# Antibody mutations at an arginine-rich site on a DUF736 protein

An arginine-rich surface poses a chemical problem: its charges are costly to bury without partners, yet a binder must also cover the nonpolar groups between them. The target here, a DUF736 domain-containing protein from Alphaproteobacteria, presents such a surface across several strands and loops. All structures and binding outcomes below are computed rather than measured.

Target sequence: MIRIGEFREHGDGYSGRLEMLGLRAAVLILPATRSDVRNAPDFRVHAGETADGPEIGAAWKRTGERAGAYLAVVVDDPQLPRAIRANLFRPTIEGQPHLLFWQRNRRRRETEQQ

Starting antibody Fv: VH: QVQLQESGAEVMKPGASVKISCKATGYSFAFFPMEWMKQRPGGGLEYIGEIDTSDGDTYYNEKFKGKATFTADTSSNTAYMQLSSLTSEDSAVYYCARGTSSFLYWGQGTTLTVSS VL: DIELTQSPATLSVTPGDSVSLSCRASQSIDYELHWYQQKSHEPPRLLIKYLAMKNSGIPSRFSGSGSGTDFTLSINSVETEDFGMYFCGQSYDFPYTFGGGTKLEIK

Modelled complex:
Amino acid sequence: MIRIGEFREHGDGYSGRLEMLGLRAAVLILPATRSDVRNAPDFRVHAGETADGPEIGAAWKRTGERAGAYLAVVVDDPQLPRAIRANLFRPTIEGQPHLLFWQRNRRRRETEQQ
Amino acid sequence: QVQLQESGAEVMKPGASVKISCKATGYSFAFFPMEWMKQRPGGGLEYIGEIDTSDGDTYYNEKFKGKATFTADTSSNTAYMQLSSLTSEDSAVYYCARGTSSFLYWGQGTTLTVSS
Amino acid sequence: DIELTQSPATLSVTPGDSVSLSCRASQSIDYELHWYQQKSHEPPRLLIKYLAMKNSGIPSRFSGSGSGTDFTLSINSVETEDFGMYFCGQSYDFPYTFGGGTKLEIK
Repeated sequence: MIRIGEFREHGDGYSGRLEMLGLRAAVLILPATRSDVRNAPDFRVHAGETADGPEIGAAWKRTGERAGAYLAVVVDDPQLPRAIRANLFRPTIEGQPHLLFWQRNRRRRETEQQ
Repeated sequence: QVQLQESGAEVMKPGASVKISCKATGYSFAFFPMEWMKQRPGGGLEYIGEIDTSDGDTYYNEKFKGKATFTADTSSNTAYMQLSSLTSEDSAVYYCARGTSSFLYWGQGTTLTVSS
Repeated sequence: DIELTQSPATLSVTPGDSVSLSCRASQSIDYELHWYQQKSHEPPRLLIKYLAMKNSGIPSRFSGSGSGTDFTLSINSVETEDFGMYFCGQSYDFPYTFGGGTKLEIK
């Protein structure tokens, strides 16, 4: 798995950084406003260190059989050539940061060969 | 400001080929793939495919393999789509677009009419 | 290919009404659903991406919701500028596909 960021708990959300080749940015993951709308994102992702930064993504709570609770995260901004899809996992050792791992995009069909 | 400017409308005879251009301004052309869509009158949108403008790598929807061919010219910031062996089924508006997986910027569309 | 089925095909309303437009996928597409608006003789315009993220400059009356296979675009208090065609599109798997559209028209 490729790590592209690290985060620490910050209130009911997370504060950290995206660290990718050629990109290093502060990011804030905040709880979304409570809504009765089904499947609304659980979190909204902002650029910068404060809630005033532009919204650049969203996250949903998920449960993996091996990983337990984690966040599915999408980051998409007009300056990105492709959207970033990633998972934010809790540390295995208390006190360590939550790590953001890049998820490979679904493959293009290279050819329709069998 | 990002802009995608397509070539003008075309009226073609069956069996001909046409090359539609999409000139990009306001961003670094080689850093973003170019997407292509087809829209027939009264019909929904169809995804044709994309070209990675950095290395020329292409993806084509199976429905358009052999019909569409993408190229790109980084010196002029222009992407091209060639449609071959035209039939009346090719009459449509064709769009270029730029986006990540959602299509944020669109050309104005190129109307192609194929008639005898 | 993943099929997207939009309903209703046509929705006739009076300005001020609130409406919901449906998009159903033939398989789970997670959060990979986007909404576009298209007016006559114009290219599509991105409204909402990744299920619920509003594109820059989109009025607050637009919102998206859904799960896996069933998605909804909501317009709270339709304005005269909102009439036109609405399409959903998915980016879960290649080829990307679009729904057939819902026409929102004045009653």

HC and LC denote the binder's heavy and light chains, each numbered sequentially. Every variant is made from, and compared with, the best design so far, called the working design.

## LC D30E

LC D30, in CDR-L1, forms a salt bridge with target R62. The model's reading of D30E is a probable loss in affinity, and the variant is set aside. No reliable binding geometry emerges, so the new contacts are unknown. Glutamate keeps the charge but adds a methylene, which suggests that reach matters here.

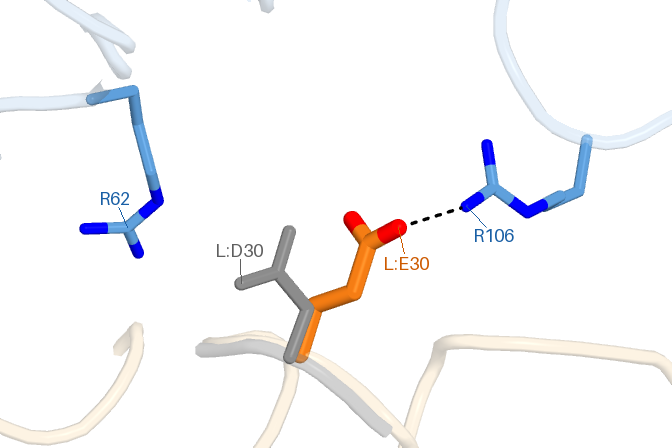
LC D30E near target R62 and R106, with the old side chain gray, the new one orange and target residues blue. Dashes in these pictures mark polar contacts in a single prediction; only those that persist from model to model count as bonds in the text.

## HC D52S/R98G

HC D52, in CDR-H2, has no persistent target contact, while HC R98, in CDR-H3, hydrogen-bonds to the backbone of target P78. The predicted verdict is a loss, and neither mutation is kept. The complex cannot be placed with confidence. Glycine removes the donor side chain and may loosen the loop, but its effect cannot be separated from that of D52S.

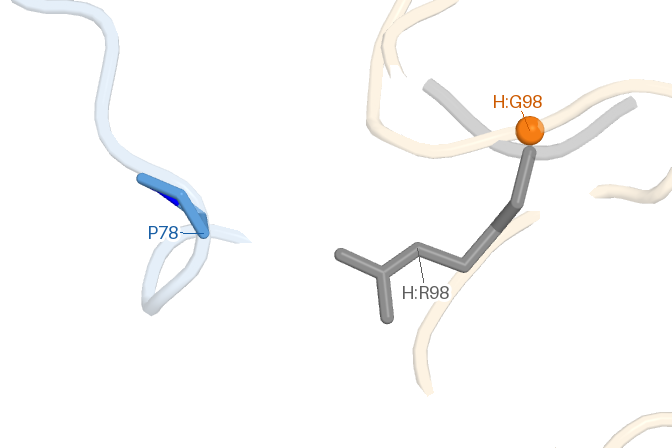
HC R98G near target P78.

## HC F32L/L104E

HC F32, in CDR-H1, rests against target Q79, L80 and P81, and HC L104, in CDR-H3, against target P78. Per the model, the pair probably lowers affinity sharply, so the working design stands. The binding geometry is again unresolved. Shrinking an aromatic group and placing a charge beside proline could each spoil packing against this loop.

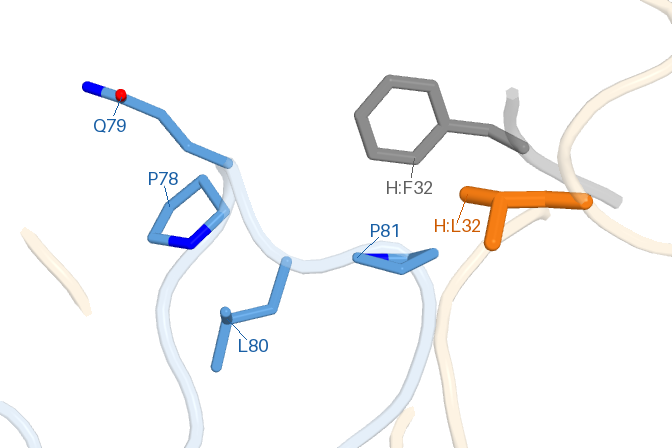
HC F32L beside target P78, Q79, L80 and P81.

## HC D55S

HC D55, in CDR-H2, makes no lasting contact with the target. Under D55S, the interaction is predicted to be favored, and this variant becomes the working design. Serine makes no lasting contact either, although LC Y96 now lies against target R107. The effect is presumably indirect, and the contacts do not establish its cause.

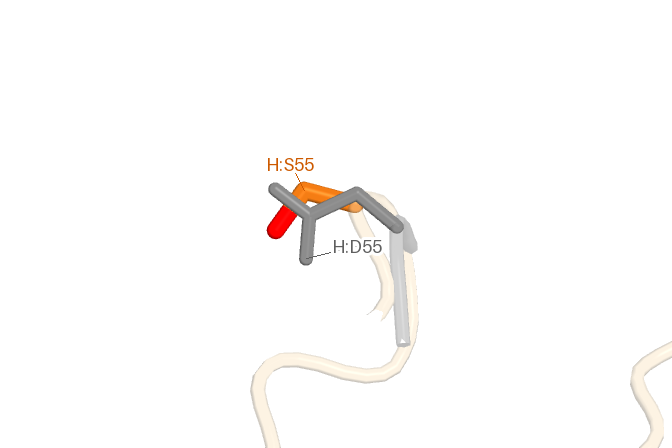
HC D55S, with no target residue close enough to be drawn.

## LC M53N

LC M53, in CDR-L2, covers target strand residues G57 and A58. In the prediction, M53N seems to hurt binding badly, and methionine stays. Asparagine only grazes target R44 and A58. The salt bridge from LC K49 to target D76 disappears, as does the contact of LC Y96 with target R107. A short polar amide is probably a poor cover for this flat, nonpolar patch.

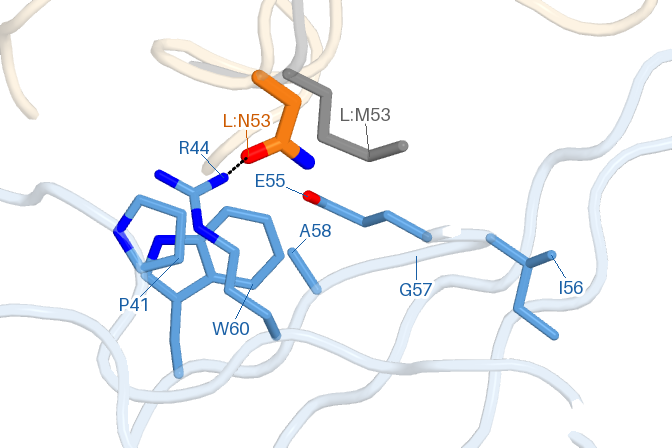
LC M53N near target R44, G57 and A58.

## LC Y31I

LC Y31, in CDR-L1, sits against target W60 and V74. The computed reading is a large loss in affinity, and the mutation is dropped. Isoleucine still touches both residues and also reaches target R85. Elsewhere, LC D30 pairs with target R85 and HC T100 bonds to the backbone of target P81, while LC Y96 leaves target R107. A branched side chain may fit beside tryptophan less well than a broad aromatic ring.

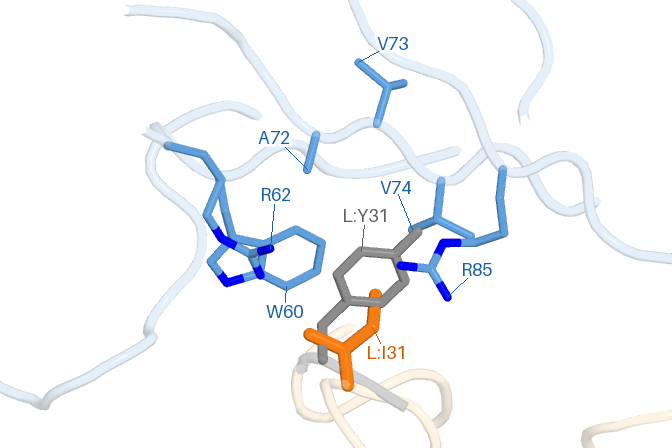
LC Y31I near target W60, V74 and R85.

## HC Y59L

HC Y59, in CDR-H2, has no consistent target partner. The modelled verdict is neutral, so tyrosine remains. Leucine brushes target R107, T111 and Q114, and HC E50 comes to rest against target R107. The position is probably too peripheral for this exchange to matter.

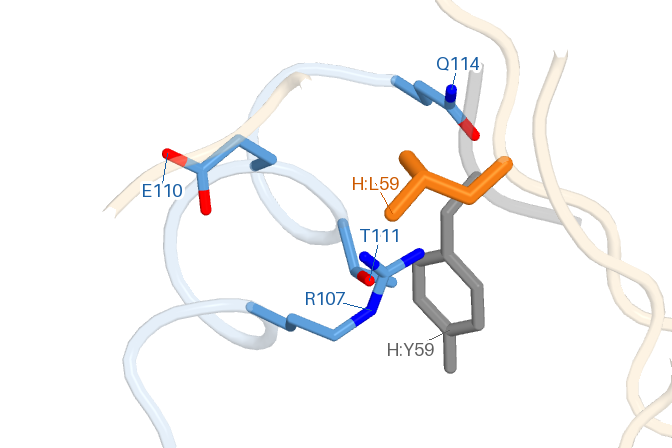
HC Y59L near target R107, T111 and Q114.

## HC F31K/LC F94D

HC F31, in CDR-H1, touches target P81, and LC F94, in CDR-L3, lies against target R107. According to the model, the pair probably raises affinity, and both mutations join D55S in the working design. HC K31 keeps the proline contact and adds a hydrogen bond to the backbone of target Q79. LC D94 stays against target R107 and now forms a salt bridge with it. Each seems to add a polar interaction without giving up packing, but neither can be credited alone.

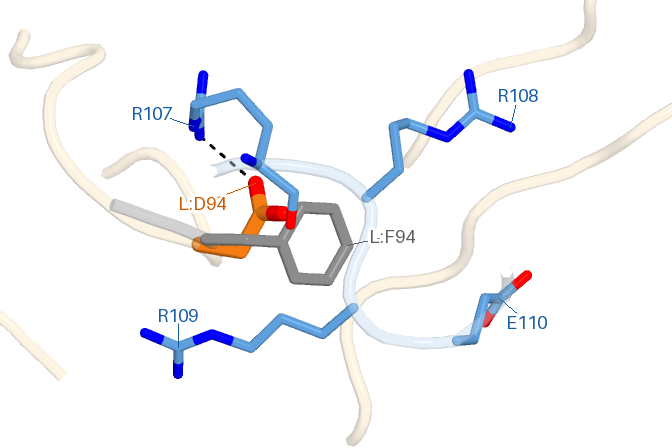
LC F94D beside target R107, R108, R109 and E110.

## LC S91K

LC S91, in CDR-L3, hydrogen-bonds through its backbone to target R107. With S91K, the interaction is predicted to be strongly disfavored, and serine is retained. Lysine finds no stable partner, and the bond from HC S102 to target D76 is lost, though LC Y50 gains contact with target A83. Added bulk may displace the loop, and a positive charge near target arginines could compound the problem.

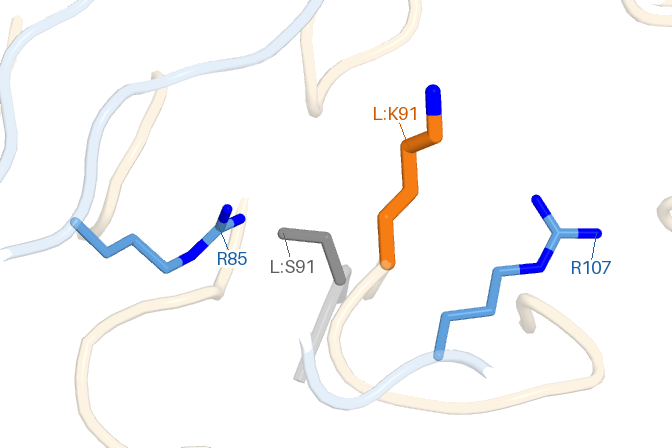
LC S91K near target R85 and R107.

## LC Y31N/Y50R

LC Y31 contacts target W60 and V74. LC Y50, in CDR-L2, lies over target V74 and D76 and hydrogen-bonds to the latter. The pair seems to weaken predicted binding greatly and is discarded. LC N31 keeps target W60 and bonds to target R85, while LC R50 forms a salt bridge with target D76 but sits near the like charge of R85. HC T100 gains a bond to target D76, whereas HC S101 and S102 lose theirs to target R85 and D76, respectively. Uncovering target V74 and crowding positive charges may both contribute.

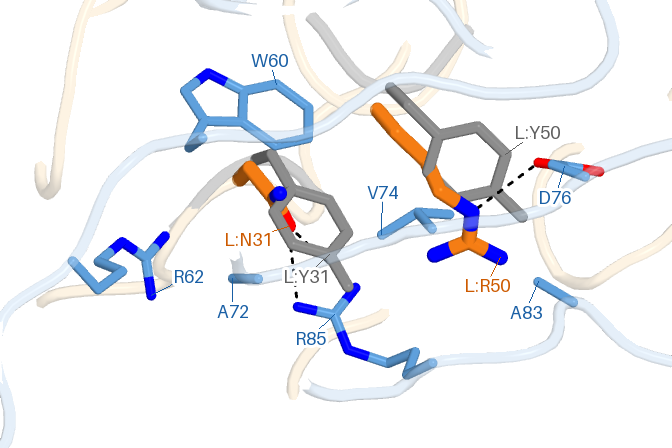
LC Y31N/Y50R near target W60, V74, D76 and R85.

## LC Y96V

LC Y96, in CDR-L3, leans on target R107. The model indicates probably no real difference in affinity for Y96V, and the working design is unchanged. Valine scarcely reaches that arginine. However, HC T100 gains a backbone hydrogen bond to it, LC D93 pairs with target R106, and LC D94 bonds to the backbone of target R108. These interactions may offset the lost packing.

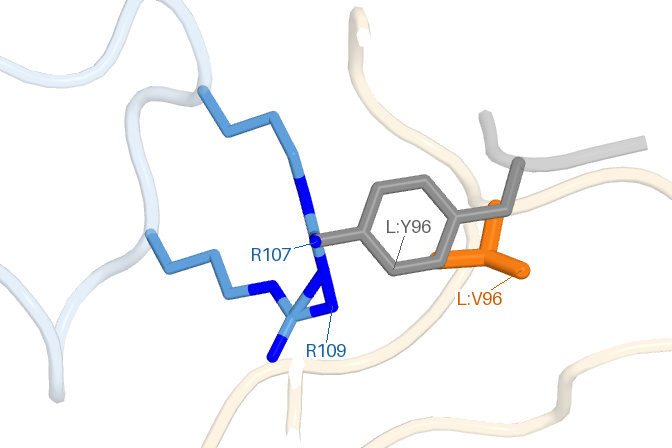
LC Y96V near target R107 and R109.

## LC S91N

This mutation also replaces LC S91, whose backbone bonds to target R107. The computed verdict is a loss, so serine stays. Asparagine gives up that bond and only skims target R85. HC D52 gains a salt bridge with target R109, but HC S102 again loses target D76. Because a neutral replacement disrupts the same bonds as lysine, limited room is a likelier common cause than charge.

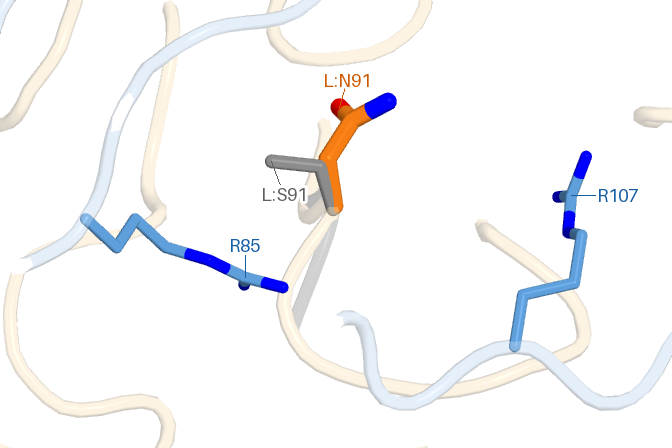
LC S91N near target R85 and R107.

## LC Y31V/M53W

LC Y31 meets target W60 and V74, and LC M53 meets target G57 and A58. By the model's estimate, the pair probably lowers affinity substantially, and it is not adopted. LC V31 retains only target W60, which LC Y50 now also touches. LC W53 spreads across target I56, G57, A58 and D76, while LC K49 and HC S102 lose their hold on D76. Tryptophan may crowd out these polar partners, although losing the LC Y31 ring could itself explain the result.

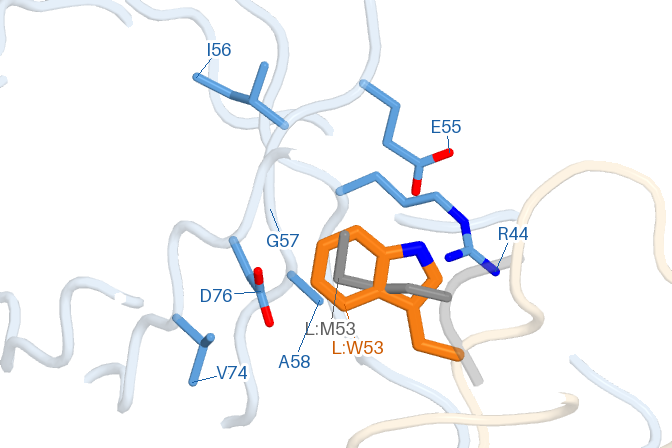
LC M53W near target I56, G57, A58 and D76.

## HC F32R/LC Y50R

HC F32 covers target Q79, L80 and P81, while LC Y50 engages target V74 and D76. Under this variant, the interaction is expected to be heavily disfavored, and both aromatic residues remain. HC R32 bonds to the backbone of target P78 and Q79 but leaves L80 and P81, and HC R98 loses its bond to that loop. LC R50 keeps target V74 and pairs with D76, again close to R85. HC S101 and S102 lose their target hydrogen bonds, although HC T100 and E50 gain contacts. The arginines appear to displace existing interactions, with each mutation's share unresolved.

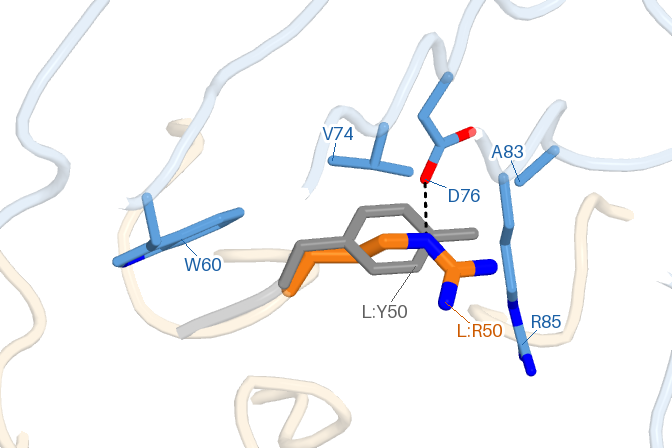
LC Y50R near target V74, D76 and R85.

## HC R98L/LC D94E

HC R98 bonds to the backbone of target P78, and LC D94 forms a salt bridge with target R107. The pair seems to harm modelled binding severely and is not carried forward. HC L98 has no sustained target contact, whereas LC E94 preserves the salt bridge and adds a bond to the backbone of target R108. LC K49 loses target D76, and LC A52 loses its backbone bond to target R44. Removal of HC R98 is a plausible cause, consistent with the earlier glycine variant, but neither variant isolates it.

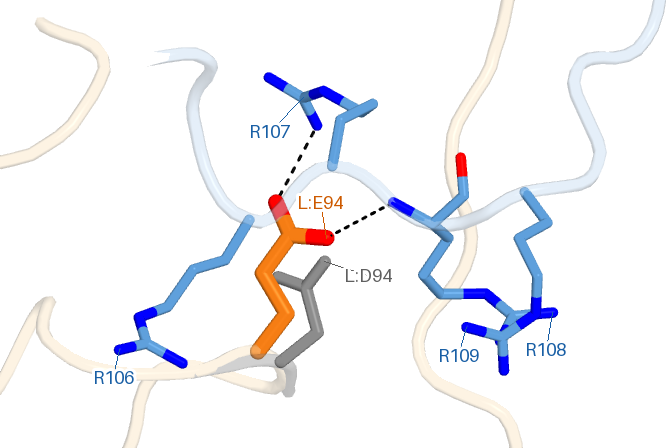
LC D94E near target R106, R107, R108 and R109.

## The resulting design

The best design carries HC F31K/D55S and LC F94D. It is predicted to bind far better than the starting antibody, with a confidently modelled interface.

Final sequence: VH: QVQLQESGAEVMKPGASVKISCKATGYSFAKFPMEWMKQRPGGGLEYIGEIDTSSGDTYYNEKFKGKATFTADTSSNTAYMQLSSLTSEDSAVYYCARGTSSFLYWGQGTTLTVSS VL: DIELTQSPATLSVTPGDSVSLSCRASQSIDYELHWYQQKSHEPPRLLIKYLAMKNSGIPSRFSGSGSGTDFTLSINSVETEDFGMYFCGQSYDDPYTFGGGTKLEIK

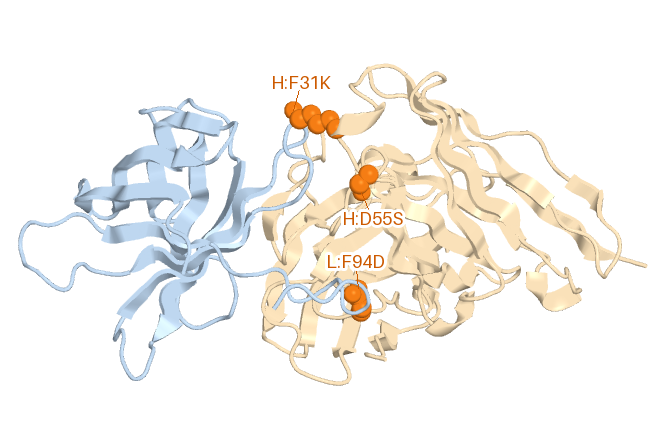
The whole final complex, with the target pale blue, the binder pale orange and side chains that differ from the start as orange spheres.

## What the target asks of a binder

On the target's strands, the predictions favor an aromatic ring at LC 31 against W60 and V74, and methionine at LC 53 over G57 and A58. Target D76 is held by LC K49, LC Y50 and HC S102, and many variants with weaker predicted binding disturb this network.

Along the target's P78–P81 loop, the favored arrangement combines nonpolar packing from HC F32 and L104 with backbone hydrogen bonds from HC K31 and R98. Evidence for these positions, as for LC Y50 and D94, comes from paired mutations.

The target's arginines are met by well-placed acids: LC D30 for R62, LC E32 for R85, LC D94 for R107, and HC E50 for R82 and R108. The predictions also favor a small serine at LC 91 and serine over aspartate at HC 55, while tolerating HC Y59L and LC Y96V. They argue against lengthening LC D30, enlarging LC S91, placing positive charge near target R85, and trading the central aromatic rings for branched or polar side chains.